A binder for this site on pyridoxamine 5'-phosphate oxidase has to cover nonpolar side chains spread over a helix and neighbouring strands while accommodating the charged glutamate and lysine beside them. Burying hydrocarbon is generally favourable, but taking water away from a charged group is costly unless a partner replaces it.

Target sequence: MNDVKEFLEQNPVEYLATIGLDGEAKVRPIMYYFEENGKYYFCTSTQKPMYKELEANPKFELTAANPEFKWLRISGEVEWIDDIELKQKVIDSNELVESLYGSGDNPIFAVFTIKEGAKAVIADFSGEPAKKYEL

Starting sequence of the 72-residue minibinder: GTERTARRLAKRSDSSITKGVVAYLRAAGVKDVAGTRDDPLMITMYALKQAKSQEEKLAILRRFFREWRASQ

Modelled complex:
Amino acid sequence: MNDVKEFLEQNPVEYLATIGLDGEAKVRPIMYYFEENGKYYFCTSTQKPMYKELEANPKFELTAANPEFKWLRISGEVEWIDDIELKQKVIDSNELVESLYGSGDNPIFAVFTIKEGAKAVIADFSGEPAKKYEL
Amino acid sequence: GTERTARRLAKRSDSSITKGVVAYLRAAGVKDVAGTRDDPLMITMYALKQAKSQEEKLAILRRFFREWRASQ
Repeated sequence: MNDVKEFLEQNPVEYLATIGLDGEAKVRPIMYYFEENGKYYFCTSTQKPMYKELEANPKFELTAANPEFKWLRISGEVEWIDDIELKQKVIDSNELVESLYGSGDNPIFAVFTIKEGAKAVIADFSGEPAKKYEL
Repeated sequence: GTERTARRLAKRSDSSITKGVVAYLRAAGVKDVAGTRDDPLMITMYALKQAKSQEEKLAILRRFFREWRASQ
């Protein structure tokens, strides 16, 4: 069983930290949408500050916690998706995304995945060592 | 106003609520519903999917519209 996939599915709202254009830490909520072929997919608008920040510096860290005080951290780089059919799958997966953007070829609609080589950690208060993964 | 809209929307299916909120914001002159920083719509729609009753959905929608009005 893939622990990172399972955690994202159970906790699809994450908090994404980016490096601001001013060099300061920035953070906001994002949503996980789906996994395909070992890749996890997210979306945003090209008009949001986070898009501009990630275009200037693709490095990020995201975190989420569950009600049992278990938490996930993933650090890595975003990889933007140009494949219109894959972007359309994100549209088809979520009614709000469809309502906002209409179709996968909308020029302000941006989809990203986590670039291979990212590090993930799942930890809790059990006293057990944190579990570490490479994505 | 937003209270009447929240009451009307809370009675609908989740798909219809989503579309109604987006339509309301566009009619209120929000040009770039998708481009707002820290888009509360995404979190609100997720919370609505978890809601177990019309009363809970109404509470979520009231909070959304209150915060949206405060940000104008």

All structures and binding outcomes described here were computed, and none was measured. Each variant was made from, and compared with, the best design up to that point, called the template. Substitutions always refer to the binder.

## Variant 1: Ala34Val

Ala34, in binder helix 3, lay against target Leu100 and Tyr101. With valine there, the predicted grip on the target was looser than before, and the template was retained. The variant could not be placed confidently on the target, but a branched side chain may have been too bulky for the space that held a methyl group.

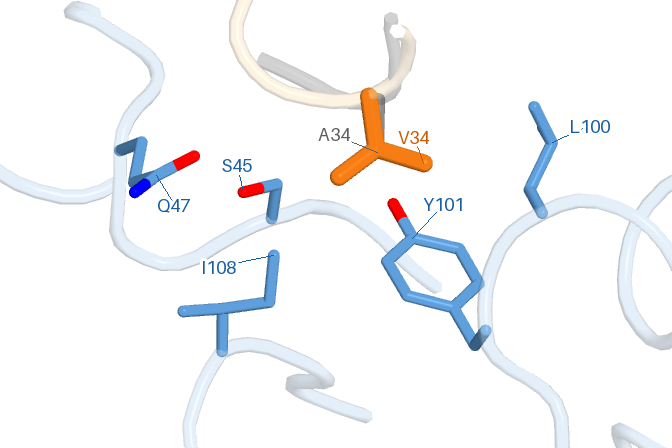
Ala34Val with target Ser45, Gln47, Leu100, Tyr101 and Ile108, showing the old side chain in gray, the new one in orange and target residues in blue. Here and below, any dashes link polar atoms that lie close in one sampled model; a bond that most other predictions lack is treated as absent in the text.

## Variant 2: Thr36Lys

Thr36, in helix 3, only grazed target Lys48. With Thr36Lys in place, the binder was predicted to underperform the template, so threonine stayed. No reliable binding geometry emerged. Repulsion between the new lysine and target Lys48 was one possible cause.

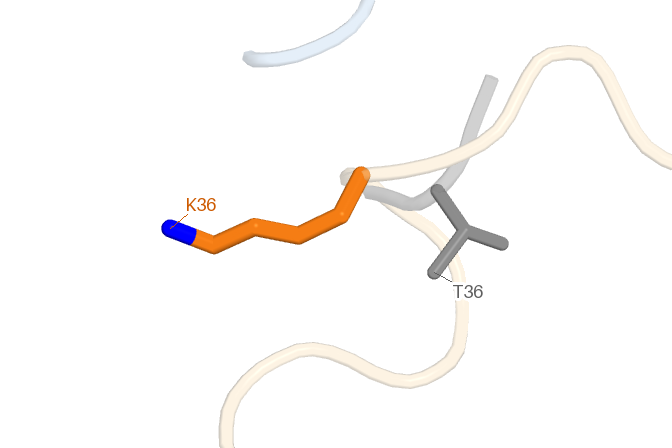
Thr36Lys, with no target residue near enough to be drawn.

## Variant 3: Ile43Leu

Ile43, in helix 3, rested on target Pro29. The Ile43Leu variant gained predicted affinity and became the template. Leucine kept the proline contact and also reached target Val13. Because the two side chains are isomers, the gain probably came from shape, with the more distant branch point fitting the nonpolar strand surface better.

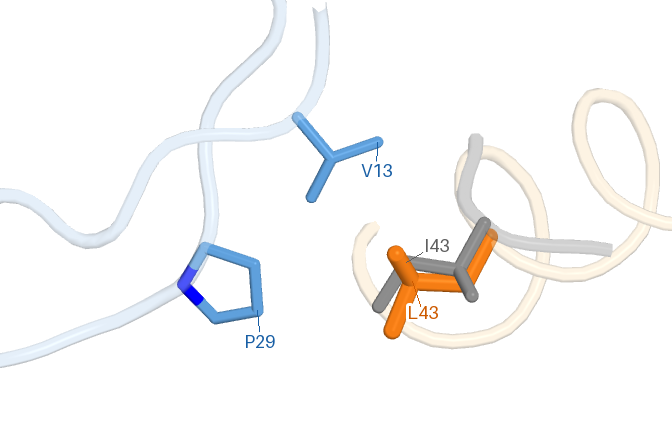
Ile43Leu beside target Val13 and Pro29.

## Variant 4: Tyr46Arg

Tyr46, in helix 3, covered target Pro12, Val13 and Met31. Once Tyr46Arg was introduced, the modelled interaction weakened sharply, and the variant was discarded. Its position on the target was uncertain. A flexible, charged side chain was presumably a poor replacement for an aromatic ring on this hydrophobic patch.

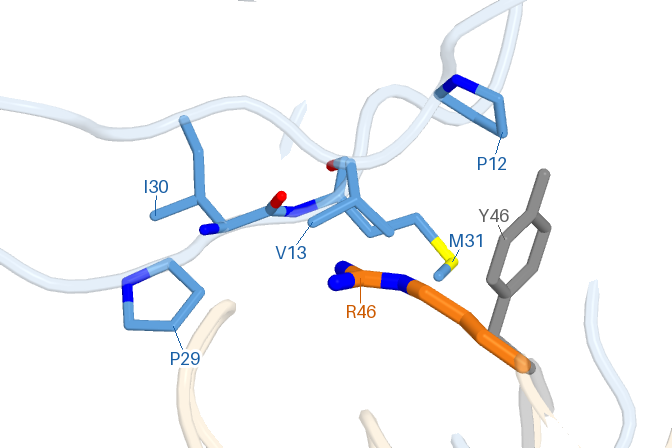
Tyr46Arg, superimposed on the template's pose, with target Pro12, Val13, Pro29, Ile30 and Met31.

## Variant 5: Leu43Ala

Leu43 spanned target Val13 and Pro29 in the template. Given Leu43Ala, binding was expected to be greatly diminished, and leucine was kept. No dependable complex was obtained. Alanine was probably too short to cover a surface that isoleucine reached in part and leucine more fully.

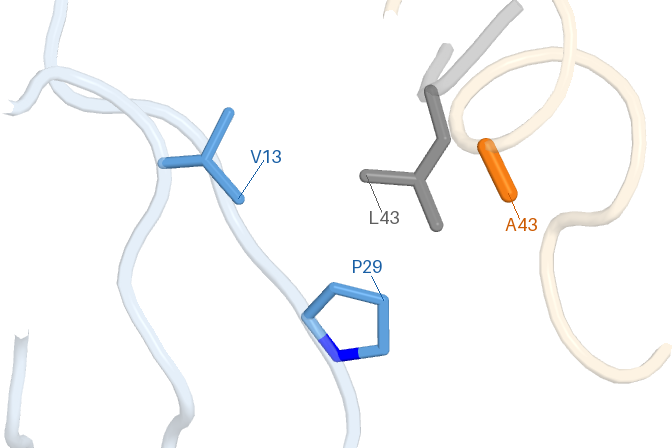
Leu43Ala with target Val13 and Pro29.

## Variant 6: Asp38Gly

In the template, Asp38 of helix 3 lay against target Lys48 and formed a salt bridge with it. The Asp38Gly variant was expected to surpass the template by a wide margin and was carried forward. Glycine scarcely met Lys48, while binder Asp32 gained a contact with target Gln47. These contacts did not readily explain so large a gain. Removing the side chain may have relieved crowding or let the backbone settle differently.

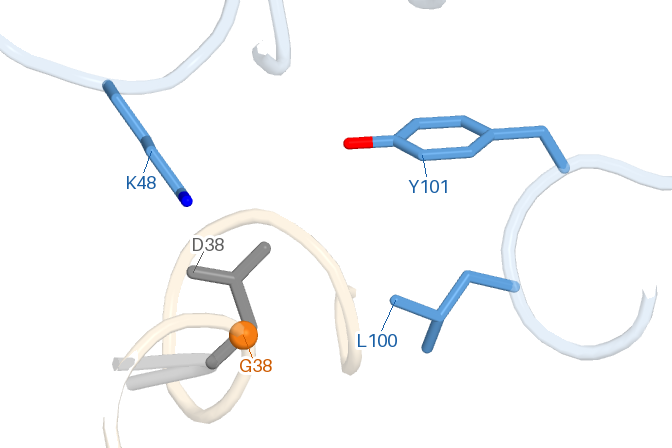
Asp38Gly with target Lys48, Leu100 and Tyr101.

## Variant 7: Ser15Ala

Ser15, in helix 2, touched target Glu95 and made a backbone hydrogen bond to it. The Ser15Ala variant's computed grip was about as tight as before, and serine was retained. Alanine still touched Glu95 but lacked the hydrogen bond, suggesting that neither this bond nor the hydroxyl contributed much.

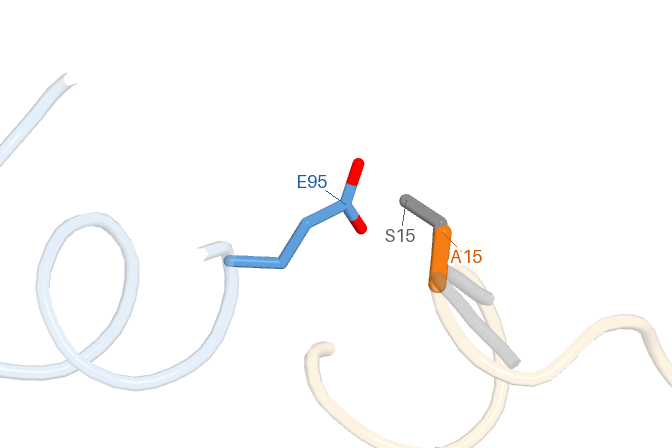
Ser15Ala next to target Glu95.

## Variant 8: Val22Asn

Val22, in helix 2, sat against target Ser99 and Leu100. With Val22Asn in place, the binder fell far below the template in predicted binding, and valine stayed. The prediction gave no trustworthy bound arrangement. Asparagine is similar in size to valine, so the likelier difficulty was burying a polar amide beside Leu100, perhaps compounded by its low helix propensity.

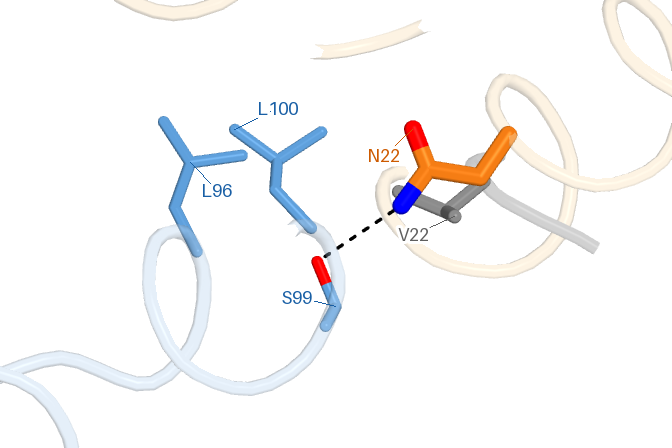
Val22Asn with target Leu96, Ser99 and Leu100.

## Variant 9: Thr18Arg/Asp39Tyr/Tyr46Met

Thr18, in helix 2, contacted target Glu95 and Leu96. In helix 3, Asp39 formed a salt bridge with target Lys48, and Tyr46 covered target Pro12, Val13 and Met31. The Thr18Arg/Asp39Tyr/Tyr46Met variant lost much of its predicted affinity and was set aside. Its contacts could not be assigned with confidence. Crowding at position 18, loss of the charge pair and removal of the ring at position 46 could each have contributed.

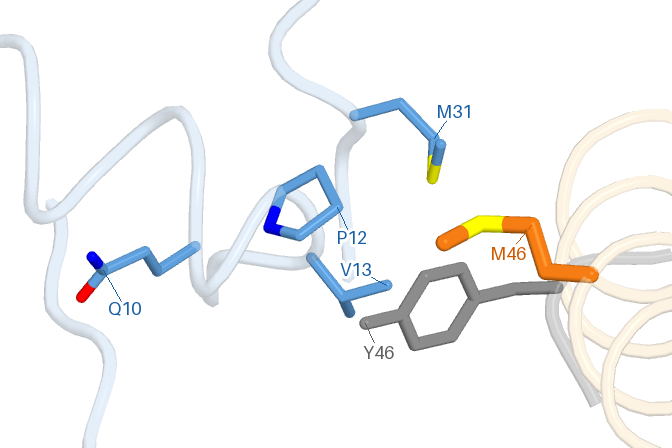
The Tyr46Met substitution with target Gln10, Pro12, Val13 and Met31.

## Variant 10: Thr18Ala/Lys19Arg/Leu48Ile

In helix 2, Thr18 rested on target Glu95 and Leu96, and Lys19 brushed target Glu98 and Ser99. Leu48, in helix 3, had no consistent target contact. Once Thr18Ala/Lys19Arg/Leu48Ile was introduced, the modelled interaction strengthened, and all three substitutions entered the template. Ala18 preserved the threonine's contacts, Arg19 formed a salt bridge with target Glu95, and Ile48 still did not engage the target. The new charge pair and alanine's preference for helices were both plausible contributors, but no substitution was tested alone.

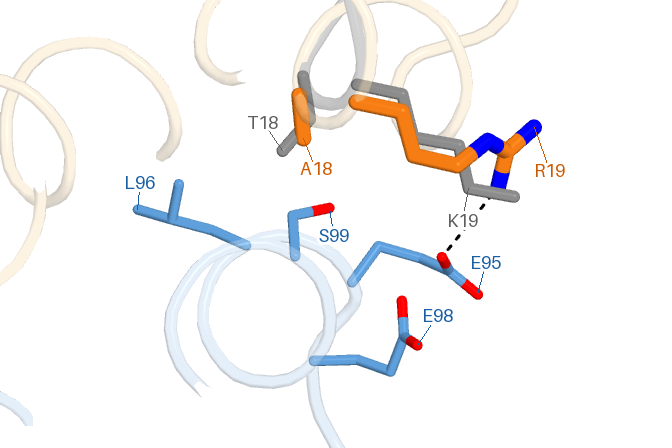
Thr18Ala and Lys19Arg with target Glu95, Leu96, Glu98 and Ser99.

## Variant 11: Ala18Ile

Ala18 lay against target Glu95 and Leu96. Given Ala18Ile, diminished binding was expected, and alanine was kept. Isoleucine touched the same residues, but the salt bridge to target Glu95 now came from binder Lys49 instead of Arg19. The larger, branched side chain may have shifted the packing around the glutamate into a less favourable arrangement.

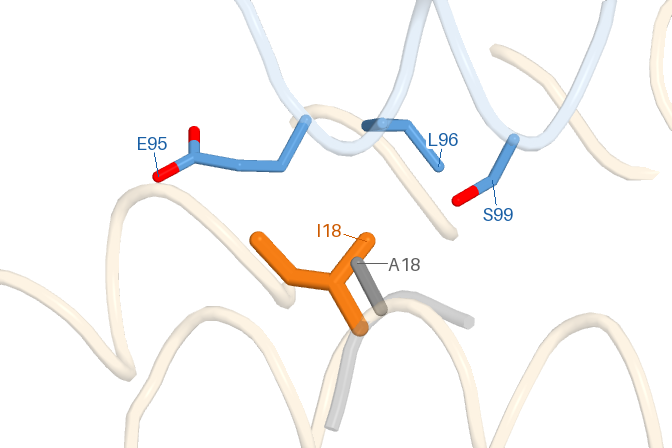
Ala18Ile with target Glu95, Leu96 and Ser99.

## Variant 12: Leu41Phe

Leu41, in helix 3, met target Leu96. The Leu41Phe variant was expected to fall far short of the template in binding and was not adopted. No well-defined binding mode was found. Since both residues are hydrophobic, the rigid, larger ring probably failed to fit the available space.

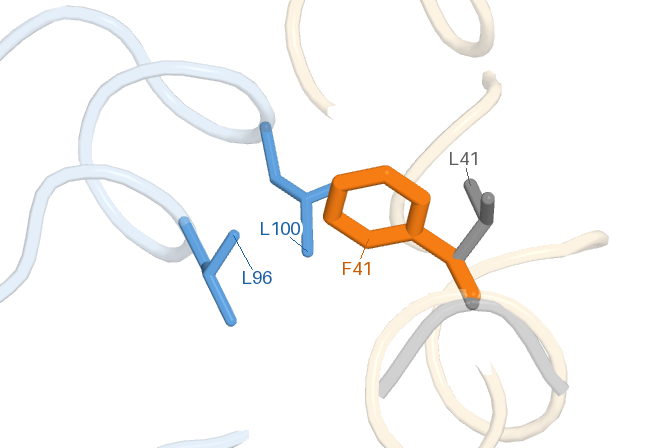
Leu41Phe beside target Leu96 and Leu100.

## Variant 13: Arg26Lys/Asp39Glu/Tyr46Val

Arg26, in helix 2, hydrogen-bonded to the backbone of target Ser99 and Leu100. Asp39 paired with target Lys48, and Tyr46 lay over target Pro12, Val13 and Met31. The predicted grip of Arg26Lys/Asp39Glu/Tyr46Val was looser than before, leaving the template unchanged.

Glu39 kept the salt bridge and leaned on Lys48, but Lys26 only skimmed target Ser99, and Val46 hardly reached target Val13 and Met31. Binder Arg19 also switched from target Glu95 to Glu98. The losses at positions 26 and 46 seemed the likelier causes, although the effects could not be separated.

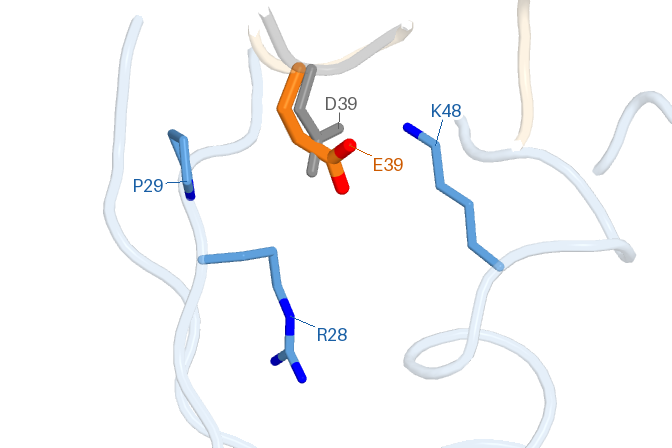
The Asp39Glu substitution with target Arg28, Pro29 and Lys48.

## Variant 14: Val22Lys

In this template, Val22 contacted target Ser99. With Val22Lys in place, the binder was predicted to underperform the template severely, and valine again stayed. Lysine lay along target Ser99 and Leu100 and hydrogen-bonded to the Ser99 backbone. However, binder Arg26 lost its own bond to that backbone, Ala18 lost contact with target Glu95, and the Arg19 salt bridge broke. The new contacts apparently came at the expense of better ones. Like asparagine, lysine seemed ill suited to a position that favoured a compact nonpolar group.

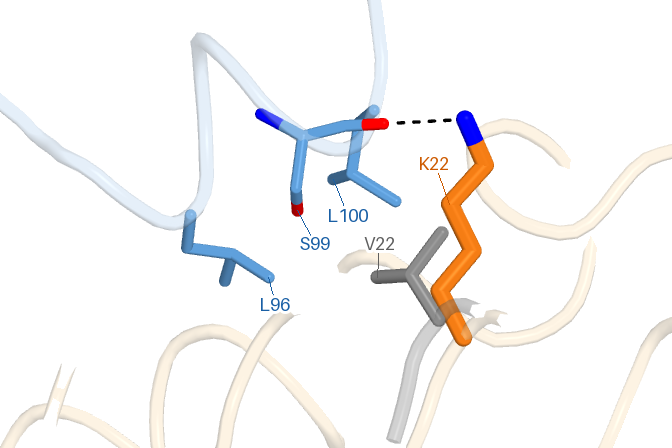
Val22Lys with target Leu96, Ser99 and Leu100.

## Variant 15: Arg26Gln

Arg26 donated hydrogen bonds to the backbone of target Ser99 and Leu100. The Arg26Gln variant lost predicted affinity and was dropped. Glutamine made no persistent target contact, and the salt bridge between binder Arg19 and target Glu95 disappeared. Since lysine had also failed to reproduce the backbone bonds, they probably depended on both the reach of arginine and its guanidinium group.

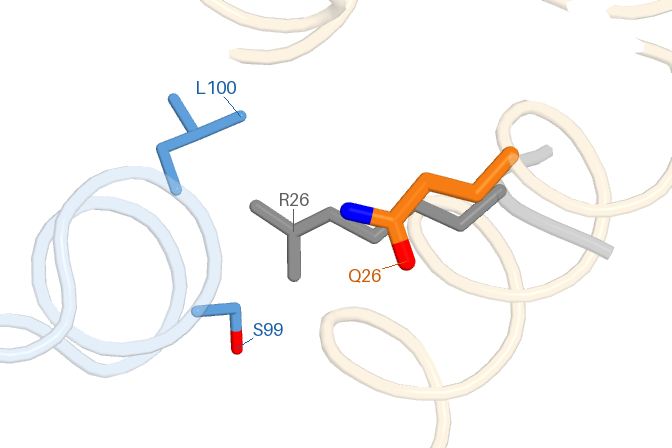
Arg26Gln with target Ser99 and Leu100.

## Variant 16: Met42Val

Met42, in helix 3, stretched across target strand residues Pro29, Ile30 and Met31. Once Met42Val was introduced, the computed interaction weakened, and methionine was retained. Valine reached only Met31, although binder Val22 gained a contact with target Leu100. The shorter side chain probably left part of the strand uncovered.

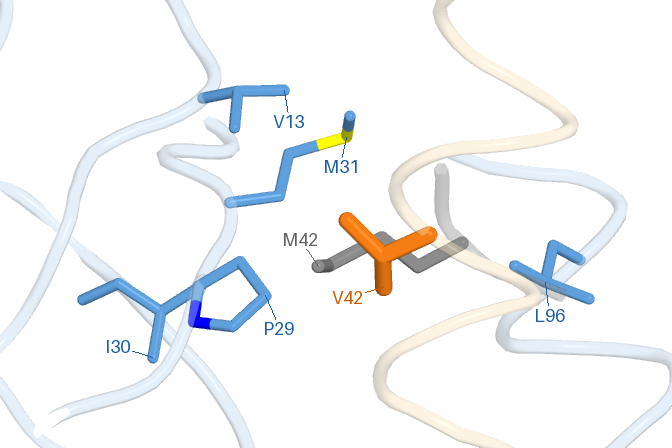
Met42Val with target Val13, Pro29, Ile30, Met31 and Leu96.

## Variant 17: Met42Asp

Met42Asp put a carboxylate in place of the same methionine, which lay on target Pro29, Ile30 and Met31. Binding was expected to be diminished, and the template stood. Aspartate, like valine, contacted only Met31. The similar outcomes of a charged and a nonpolar replacement suggested that lost reach was their common problem.

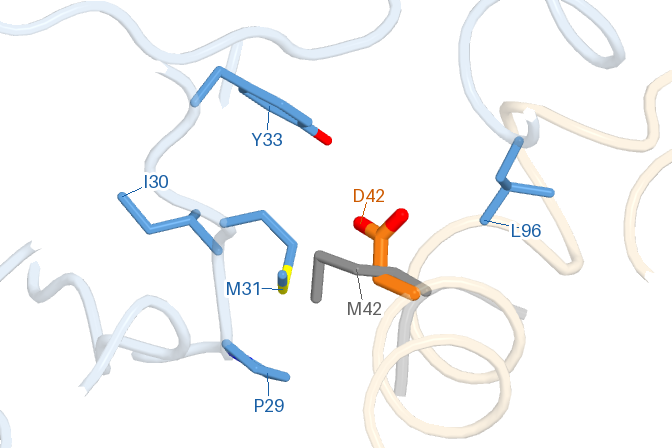
Met42Asp with target Pro29, Ile30, Met31, Tyr33 and Leu96.

## Final design and site preferences

The best design was variant 10, which carried Thr18Ala/Lys19Arg/Asp38Gly/Ile43Leu/Leu48Ile relative to the start. Its predicted binding was far better than that of the starting design, and its interface was modelled with confidence.

Final sequence: GTERTARRLAKRSDSSIARGVVAYLRAAGVKDVAGTRGDPLMLTMYAIKQAKSQEEKLAILRRFFREWRASQ

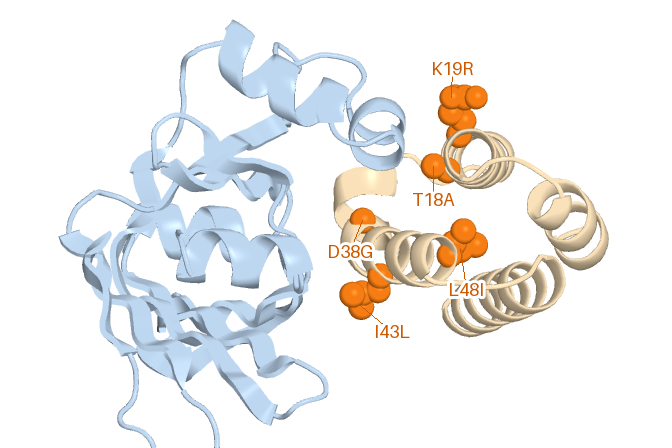
The whole final complex, with the target in pale blue, the binder in pale orange and side chains that differ from the start as orange spheres.

The predictions favoured a binder whose helix 3 presented a closely fitted hydrophobic face. Against the target strands and adjoining Pro12, this meant a long methionine at binder position 42, leucine at 43 and an aromatic tyrosine at 46. Against target Leu96, Leu100 and Tyr101, it meant leucine at 41 and a small alanine at 34, accompanied by Val33 and Met45, which were not varied. Glycine was strongly preferred to aspartate at 38.

On binder helix 2, the predictions favoured a small residue at 18, a compact nonpolar one at 22 and arginine at 26 to bond with the target backbone, while position 15 accepted serine or alanine. Salt bridges from binder Arg19 to target Glu95 and from binder Asp39 to target Lys48 completed the interface, although their individual worth was not isolated. The changes to avoid were added bulk at 18, 34 or 41, shorter side chains at 26, 42 or 43, polar or charged residues at 22, arginine at 46, and lysine at 36 beside target Lys48.